The target is a bacterial proteasome lid subunit of the RPN8/RPN11 family, containing a Jab1/MPN metalloenzyme (JAMM) motif, and the binder is an 89-residue minibinder.

Target sequence: MVKVSAEIIEQIKKHGEETYPEECCGVLIGKFSQDEKEIFEFLRIENSSESEKNRRFLITPENYLMAERYSREKNLDIVGFYHSHPDHPAKPSDYDREHALPFFSYFIVSVENGIAKEINSWVLKEDRSGFEFEEIEIKNKI
Starting binder sequence: MSLEEELMELLERVLREARVDEEEAERLKDLVRRAVASGPEYVSSREIEAKDGGKRRDFIIFIDKGRILPIRVYSKKGRVRVVAFLEEQ

Predicted structure:
């Protein structure tokens, strides 16, 4: 299970709408706690100017290192990643499975005709046969 | 101490604490040594206590040419699971 504020969810959805019909991606930052994750922040990955753009949502080593340094300065961890699926469901493709890192949450946002519809979280199975659905718990602090 | 040496010392300690079978531990250590022969670019690790009371140690190792080697060592009640991936070509 992963906990996240409604505000962060809406901002991630907005990112997907802004890049439509292209995929957006970014990094989820927070803490691990007893097999659970809590997201406090996210980082947009705006410009992959290298050939890795053809790999869609792949996070480059450079982007990973930048996000890790950022999170370390705040005593936080990278807990996952997000990307959008323009005109496709909020669930992993075979491409997603082939290129996913284990351990992390993958938020996928469906964006249909420029409007974000659904956001789901997925975690790669340890045998790499596919993803497991991960429940998102939306936090309401006030 | 080099980043490779720090990685191998940490990995050996984790495998020993998890009581990984010696043959499996040696195979994993050999795999990691070969993967990082040119020196790893970066190493991240963390320990997570699982819901079932198990412990997990995750490594994310940036090798070279954008390759990433993720490793998870999980132990509970004498069961050990090691997951290691090299990126394809």
């Amino acid at each position: 299970m992963v906990k996240v504020s409604a505000e962060i969810i809406e901002q991630i959805k907005k990112h997907g709408e802004e890049t439509y019909p292209e995929e957006c991606c970014g990094v989820l930052i927070g803490k691990f706690s007893q097999d659970e994750k809590e997201i406090f922040e996210f980082l947009r990955i705006e410009n992959s100017s290298e050939s890795e753009k053809n790999r869609r949502f792949l996070i480059t080593p450079e982007n990973y290192l930048m996000a890790e340094r950022y999170s370390r300065e705040k005593n936080l961890d990278i807990v996952g990643f997000y990307h959008s699926h323009p005109d496709h469901p909020a669930k992993p493709s075979d491409y997603d499975r082939e290129h996913a890192l284990p351990f992390f949450s993958y938020f996928i946002v469906s964006v249909e005709n420029g409007i974000a519809k659904e956001i789901n979280s997925w975690v790669l199975k340890e045998d790499r046969s596919g993803f497991e659905f991960e429940e998102i718990e939306i936090k309401n602090k006030i | 101490m080099s980043l490779e040496e720090e990685l191998m010392e940490l990995l050996e300690r984790v495998l020993r604490e998890a009581r990984v079978d010696e043959e499996e531990a040696e195979r994993l250590k050999d795999l990691v040594r070969r993967a990082v022969a040119s020196g790893p670019e970066y190493v991240s690790s963390r320990e997570i206590e699982a819901k079932d009371g198990g412990k997990r140690r995750d490594f994310i190792i940036f090798i070279d040419k954008g390759r990433i080697l993720p490793i998870r060592v999980y132990s509970k009640k004498g069961r050990v699971r090691v997951v290691a991936f090299l990126e394809e070509q």

Every structure and every binding outcome described here is computed from modeled complexes of the two proteins; none has been measured.

Trial 1 is D58E, on the binder's second strand. Asp58 packs on the target's Phe103. D58E is worth a look, because it is predicted to impair binding to the target, so the starting design remains the current lead. The model gives no dependable placement for Glu58, so its contacts can't be read. The charge is unchanged and only the length differs, which suggests that the longer side chain fits less well beside Phe103.

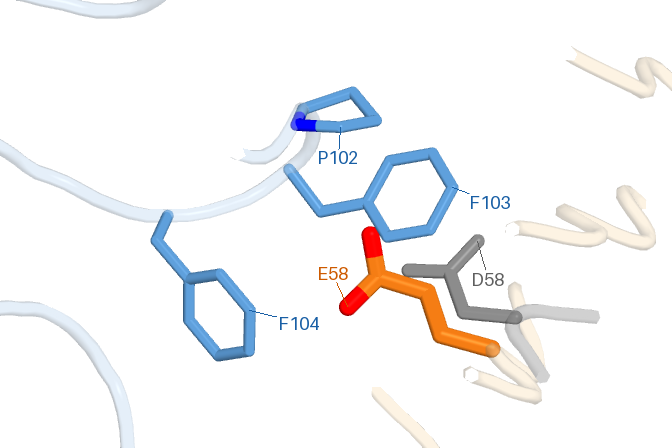
D58E laid onto the earlier design's pose, with the old side chain in gray, the new one in orange, and the target's Pro102, Phe103 and Phe104 in blue. The close-ups each come from a single predicted structure, whose polar contacts are dashed; the description keeps to bonds found in a majority of the models.

Trial 2 is R46V, on the first strand. Arg46 lies against the target's Phe32. Predicted binding after R46V is weaker, and the current lead stays. Where Val46 sits is uncertain in the model. Valine is shorter than arginine and has no charge, so it probably can't replace the long, polar side chain here, even with an aromatic ring next to it.

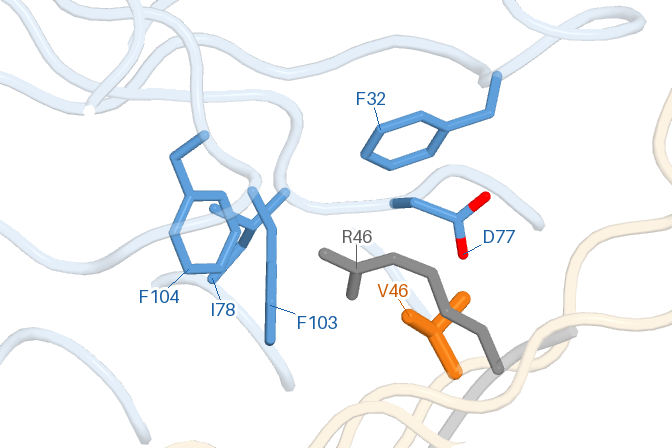
Close-up of R46V with the target's Phe32, Asp77, Ile78, Phe103 and Phe104.

Trial 3 is R72M, on the third strand. Arg72 packs on the target's Phe103. R72M vs. the current lead, in predicted binding: advantage to the current lead, which is kept. The pose around Met72 is too uncertain to interpret. Methionine is also long and flexible but carries no charge, so the likely loss is arginine's positive charge, with the target's acidic Glu126 nearby.

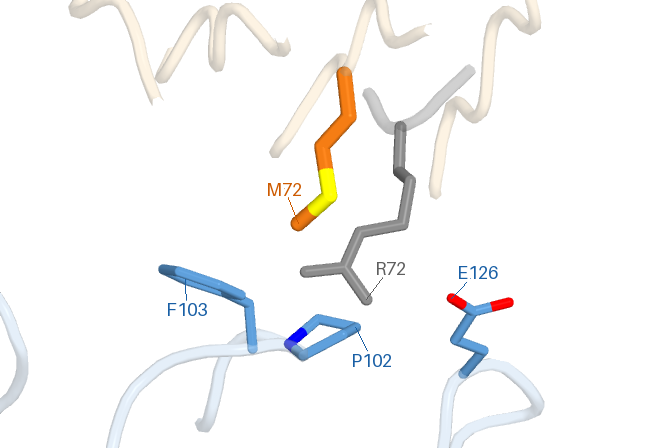
Close-up of R72M with the target's Pro102, Phe103 and Glu126.

Trial 4 is K51Y, in a loop. Lys51 packs on the target's Asp35, and its backbone hydrogen-bonds to the same residue. Of the two, the current lead and the K51Y variant, the better predicted binder of the target is neither, and the lead is unchanged. Tyr51 makes only slight contact with Asp35, and the whole pose shifts. Phe62 now packs on the target's Leu65 and Ile68 on its Pro61, while Tyr42 loses its hydrogen bond to Glu68. These gains and losses may roughly cancel.

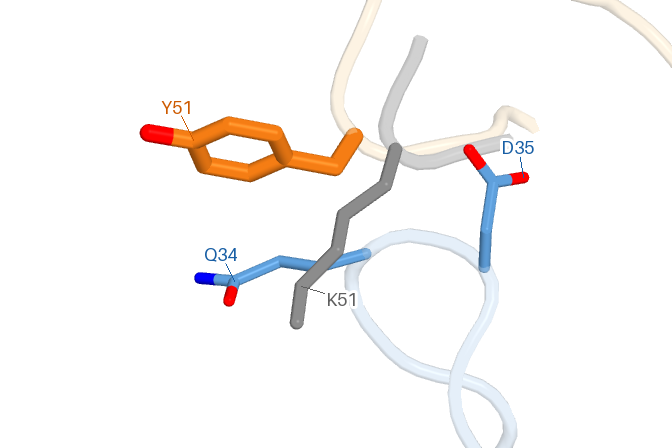
Close-up of K51Y, the old binder laid onto the new pose, with the target's Gln34 and Asp35.

Trial 5 pairs R46S + E88R. Arg46 packs on the target's Phe32, and Glu88, in a loop near the binder's end, only grazes the target's His99. The pair is worth a look, because it is predicted to impair binding to the target; the current lead stands. Neither new side chain is placed with confidence. Serine is small and uncharged, so losing arginine's reach and charge is a plausible cause, but the trial can't separate the two mutations.

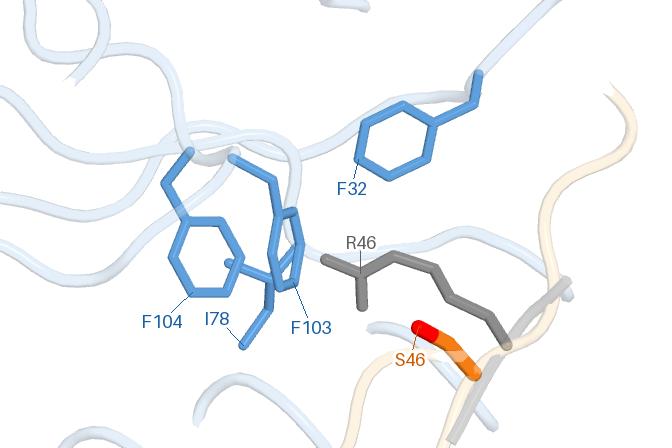
Close-up of R46S with the target's Phe32, Ile78, Phe103 and Phe104.

Trial 6 is F62Y, on the second strand. Phe62 packs on the target's Pro61 and Tyr64. Predicted binding after F62Y is weaker, and the current lead is kept. The position of Tyr62 is unclear. Tyrosine keeps the aromatic ring and adds a hydroxyl, so the likely problem is a polar group placed in a mostly nonpolar contact.

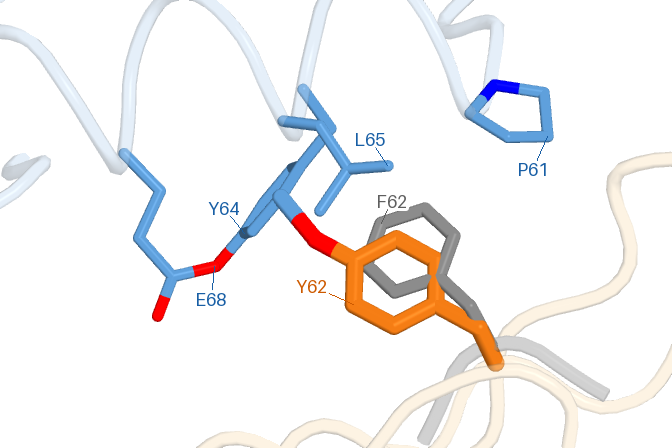
Close-up of F62Y with the target's Pro61, Tyr64, Leu65 and Glu68.

Trial 7 pairs S44P + I48V, both on the first strand. Ser44 hydrogen-bonds to the target's Glu68, and Ile48 packs on its Phe32. S44P + I48V vs. the current lead, in predicted binding: advantage to the current lead, which carries on. The model places neither new residue reliably. Proline's side chain can't offer the hydrogen bond that serine's can, and valine is slightly smaller than isoleucine. Either change could contribute.

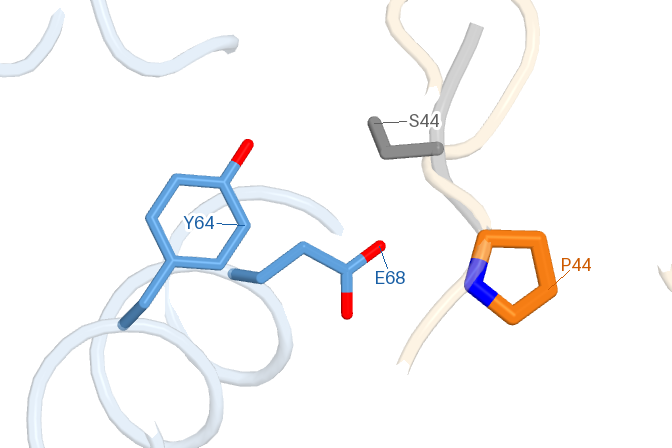
Close-up of S44P with the target's Tyr64 and Glu68.

Trial 8 is P70F, on the third strand. Pro70 packs on the target's Pro102 and Phe103. Of the two, the current lead and the P70F variant, the better predicted binder of the target is the variant, by a large margin, and it becomes the current lead. Phe70 packs on Leu101 and Pro102. Elsewhere, Tyr42 and Ser44 now pack on the target's Tyr64, while Asp58 and Arg72 lose their packing on Phe103. A large aromatic ring probably covers this nonpolar loop better than proline's small one.

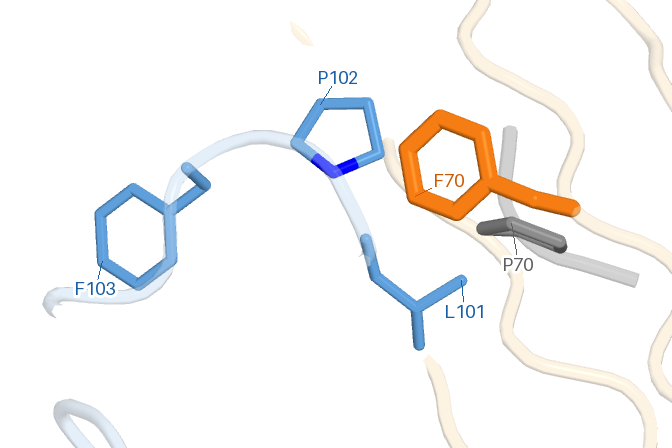
Close-up of P70F with the target's Leu101, Pro102 and Phe103.

Trial 9 combines Y42R + I60W + Q89V. Tyr42 packs on the target's Tyr64, Leu65 and Glu68 and hydrogen-bonds to Glu68. Ile60 packs on Tyr64, Leu101 and Phe104. Gln89 packs on Leu58, and its backbone hydrogen-bonds to the target's Arg55. The trio is worth a look, because it is predicted to impair binding to the target severely; the current lead stays. The pose shifts. Trp60 keeps its neighbors and adds Glu68, but Arg42 packs only on Leu65 and Val89 merely brushes Phe57. The lost contacts at 42 and 89 may outweigh the tryptophan's gain, though the trial doesn't isolate them.

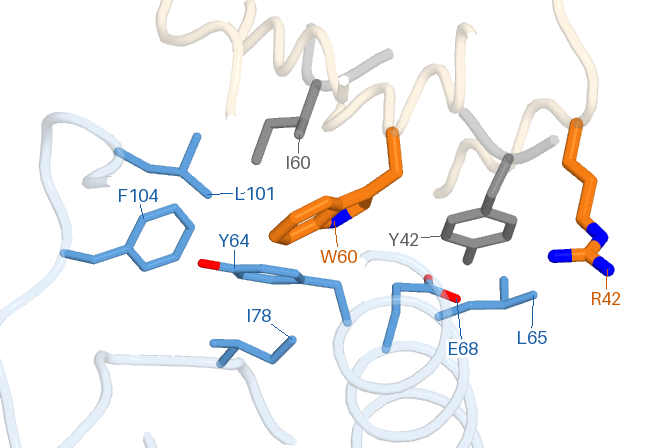
Close-up of I60W and Y42R with the target's Tyr64, Leu65, Glu68, Ile78, Leu101 and Phe104.

Trial 10 pairs R46L + E49D. In the current lead, Arg46 packs on the target's Phe32, Phe103 and Phe104, and its side chain hydrogen-bonds to the backbone of Ile78. Glu49 only skims Gln34. Predicted binding after R46L + E49D is much weaker, and the current lead is retained. Leu46 keeps all three phenylalanine contacts but not the hydrogen bond, while Asp49 touches Gln34 as lightly as before. That points to arginine's polar contact as the likely loss, with some doubt because both residues changed.

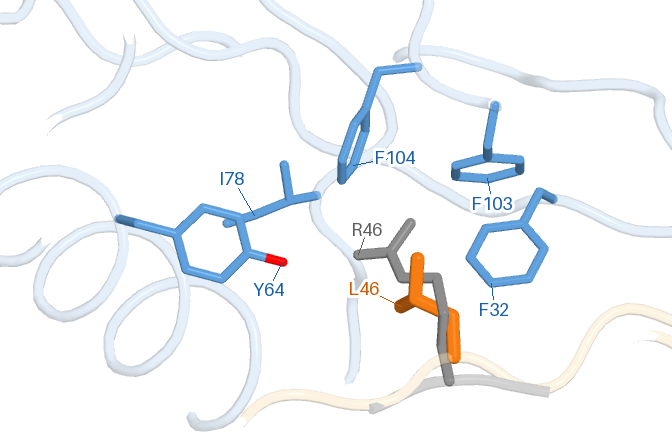
Close-up of R46L with the target's Phe32, Tyr64, Ile78, Phe103 and Phe104.

Trial 11 is E88N. Glu88 makes only faint contact with the target's His99. E88N vs. the current lead, in predicted binding: a tie, so the lead doesn't change. Asn88 has no lasting contact with the target. Around it, Tyr74 gains a hydrogen bond to Glu126, Val83 packs on Pro102 and Ala84 on Arg128, while Phe85 loses its packing on Leu101 and Arg128. A side chain that contributed little leaves little to lose.

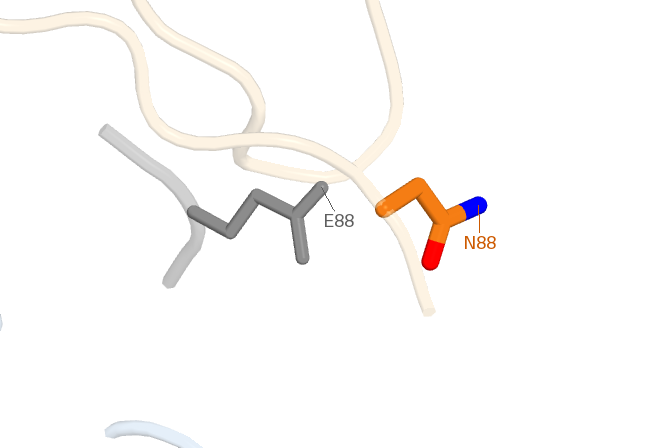
Close-up of E88N, the old binder laid onto the new pose; no target residue is close enough to be drawn.

Trial 12 combines F62N + V83L + F85G. Phe62 packs on the target's Ile59, Thr60, Pro61 and Tyr64. Val83, on the fourth strand, just reaches Glu126, and Phe85 packs on Leu101, Pro102 and Arg128. Of the two, the current lead and the triple variant, the better predicted binder of the target is the current lead, by a wide margin, and it stays. None of the new residues has a trustworthy placement. Two aromatic rings are gone at once, replaced by a polar side chain and by none at all, which probably strips away much nonpolar packing.

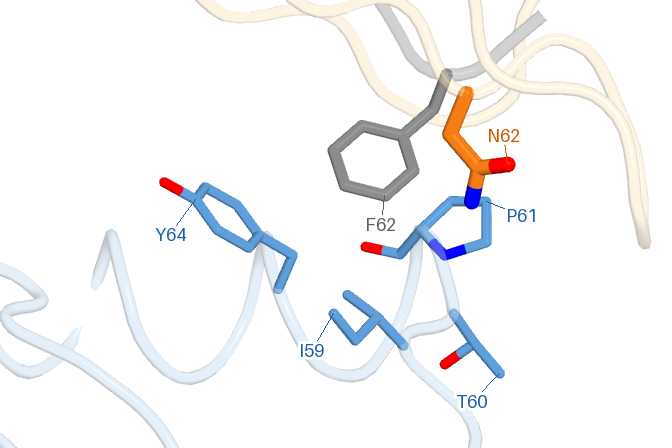
F62N laid onto the earlier design's pose, with the target's Ile59, Thr60, Pro61 and Tyr64.

Trial 13 pairs E49D + F62Y. Glu49 barely meets the target's Gln34, and Phe62 packs on Ile59, Thr60, Pro61 and Tyr64. The pair is worth a look, because it is predicted to impair binding to the target by a large margin; the current lead holds. The model can't settle either new side chain. The added hydroxyl at 62 is again a reasonable suspect, as in trial 6, but E49D may also play a part.

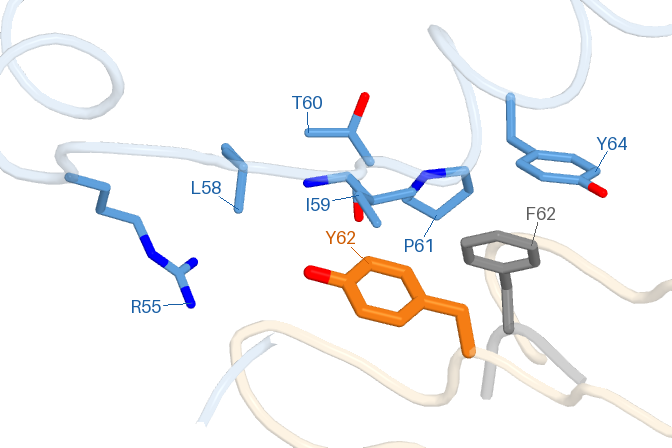
F62Y laid onto the earlier design's pose, with the target's Arg55, Leu58, Ile59, Thr60, Pro61 and Tyr64.

Trial 14 pairs D58Y + V83L. Asp58 now has only marginal contact with the target's Phe103, and Val83 has the same with Glu126. Predicted binding after D58Y + V83L is far weaker, and the current lead remains. Both replacements are poorly resolved. The old contacts are too slight to explain so large a drop. Both new side chains are bigger, so crowding is possible, but the trial can't say at which position.

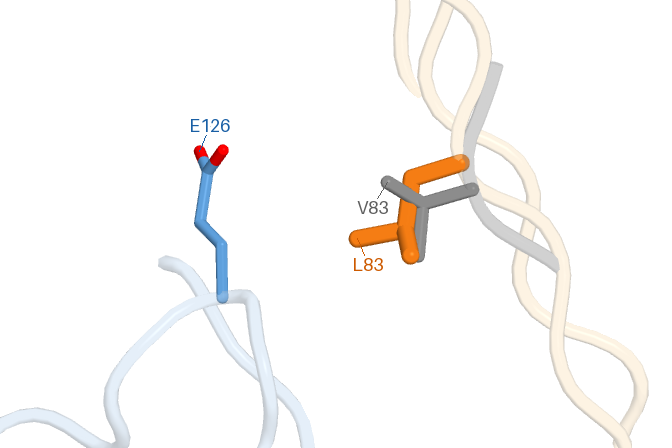
Close-up of V83L with the target's Glu126.

Trial 15 combines K76R + E87I + E88N. Lys76 has no steady contact with the target, Glu87 packs on its His99, and Glu88 hardly touches that histidine. K76R + E87I + E88N vs. the current lead, in predicted binding: a large advantage to the variant, which becomes the current lead. Ile87 packs on His99 and also on Leu101, the backbone of Asn88 hydrogen-bonds to His99, and Arg76 still makes no steady contact. Nonpolar Ile87 beside Leu101 is a likely contributor. E88N alone was a tie in trial 11, but the shares of the other two remain unseparated.

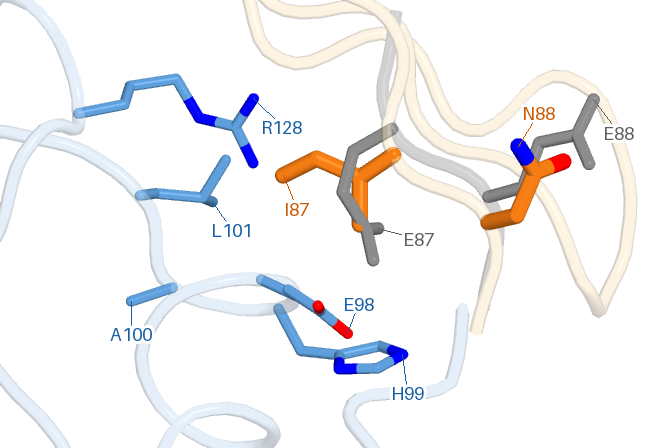
Close-up of E87I and E88N with the target's Glu98, His99, Ala100, Leu101 and Arg128.

Trial 16 combines I48R + F70L + R81Q. Ile48 packs on the target's Phe32 and Phe103, Phe70 on Leu101 and Pro102, and Arg81 forms a salt bridge with Glu126. Of the two, the current lead and this variant, the better predicted binder of the target is the current lead, by a large margin, and it is kept. Arg48 retains only Phe32, Leu70 only Leu101, and Gln81 has no steady contact. Arg46 does gain a salt bridge with Asp77. Losing nonpolar packing and a salt bridge together probably costs more than that returns, though no single mutation can be blamed.

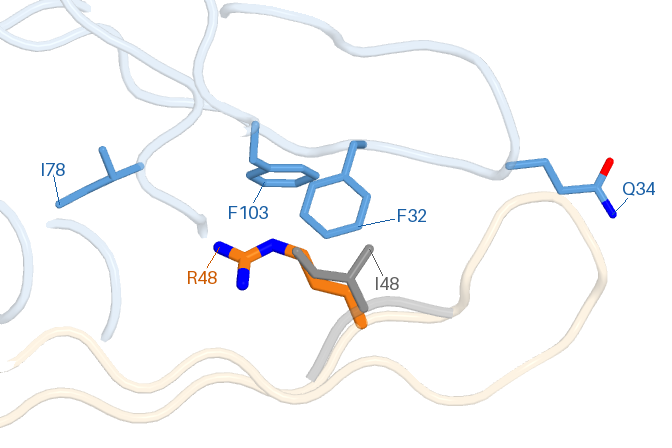
Close-up of I48R with the target's Phe32, Gln34, Ile78 and Phe103.

Trial 17 pairs E41W + E49A, on the first strand. Glu41 packs on the target's Pro61 but sits close to Glu62, which has the same charge, and Glu49 lightly touches Gln34. The pair is worth a look, because it is predicted to improve binding to the target, plainly though not hugely, and it becomes the current lead. Trp41 has no steady contact, Ala49 still just touches Gln34, and several contacts elsewhere disappear. The contacts show no clear gain; relief of the repulsion between Glu41 and Glu62 is one possible reason.

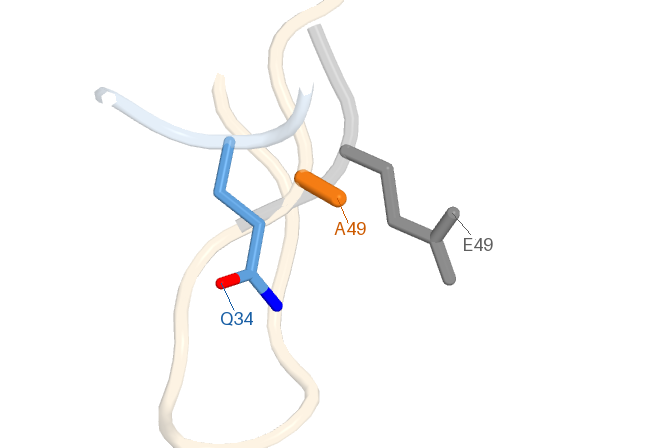
Close-up of E49A with the target's Gln34.

Trial 18 is R72N. In the current lead, Arg72 packs on the target's Glu126 and forms a salt bridge with it. Predicted binding after R72N is far weaker, and the current lead stays. Asn72 packs on Phe103 instead. Lys51 regains its contacts with Asp35, but Arg46 and Ile48 both lose their packing on Phe103. Asparagine is shorter and uncharged, so the missing salt bridge is the likeliest cause.

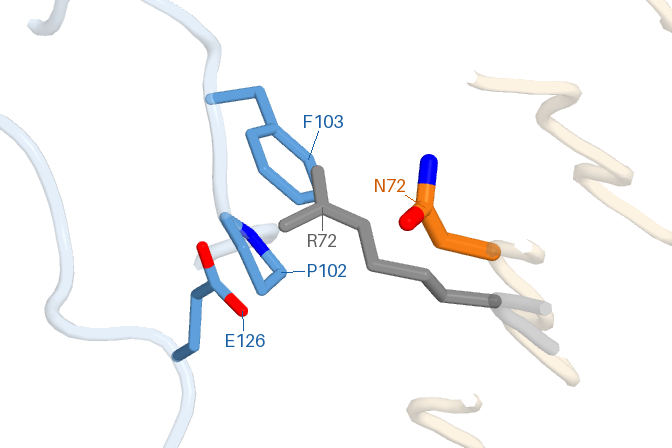
Close-up of R72N with the target's Pro102, Phe103 and Glu126.

Trial 19 combines R46L + D58S + I87A. Arg46 hydrogen-bonds to the backbone of the target's Ile78 and packs on Phe103 and Phe104, Asp58 has a weak contact with Phe103, and Ile87 packs on His99. R46L + D58S + I87A vs. the current lead, in predicted binding: a large advantage to the current lead. No new side chain is placed with confidence. Losing arginine's polar contact and trimming Ile87 to alanine could both hurt, but the trial doesn't divide the blame.

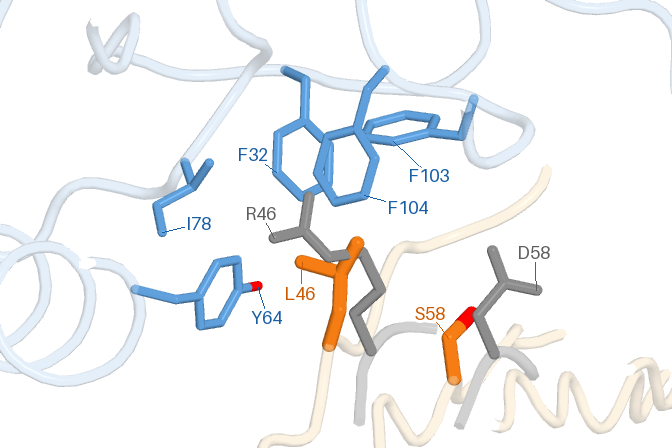
Close-up of R46L and D58S with the target's Phe32, Tyr64, Ile78, Phe103 and Phe104.

The best design overall is therefore the variant from trial 17, which carries P70F, K76R, E87I, E88N, E41W and E49A and is predicted to bind far better than the starting design.

Final binder sequence: MSLEEELMELLERVLREARVDEEEAERLKDLVRRAVASGPWYVSSREIAAKDGGKRRDFIIFIDKGRILFIRVYSRKGRVRVVAFLINQ

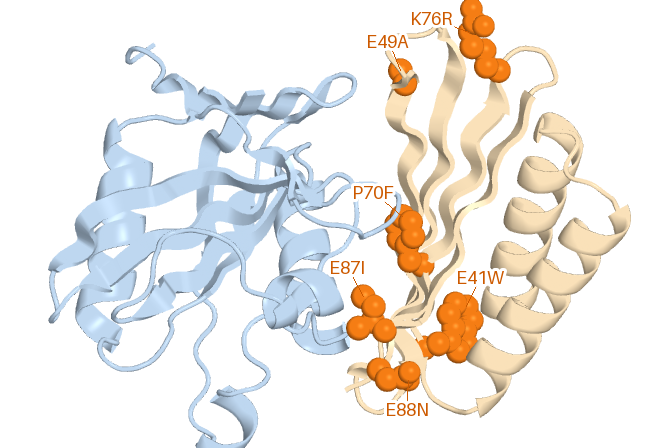
The whole final complex, target in pale blue and binder in pale orange, with the side chains that differ from the start shown as orange spheres.

Taken together, the predictions favor a binder that sets nonpolar side chains against the target's greasy patches and anchors them with a few well-placed arginines. Position 70 wants a large aromatic: phenylalanine clearly beats proline beside Leu101 and Pro102. Position 62 wants plain phenylalanine against Ile59, Pro61 and Tyr64, since even an added hydroxyl is predicted to cost binding. Isoleucine at 48 and 87 and phenylalanine at 85 look favorable too, though they were only tested alongside other changes.

Arginine is favored at 72, where it pairs with the target's Glu126, and both uncharged replacements tried there alone lose. It is also favored at 46, where it combines packing on phenylalanines with a hydrogen bond to the backbone of Ile78; valine alone does worse, as do the combinations containing serine or leucine. Arg81 also pairs with Glu126, and Tyr42 and Ser44 hydrogen-bond to Glu68. Those three are probably worth keeping, on less certain evidence. Asp58 is best left alone, although its contacts don't fully explain why.

What to avoid is trading those arginines for uncharged residues, putting polar groups into the pocket around position 62, and, more tentatively, placing an acid near the target's Glu62. Positions 51 and 88 look more forgiving: K51Y and E88N each leave predicted binding about where it was.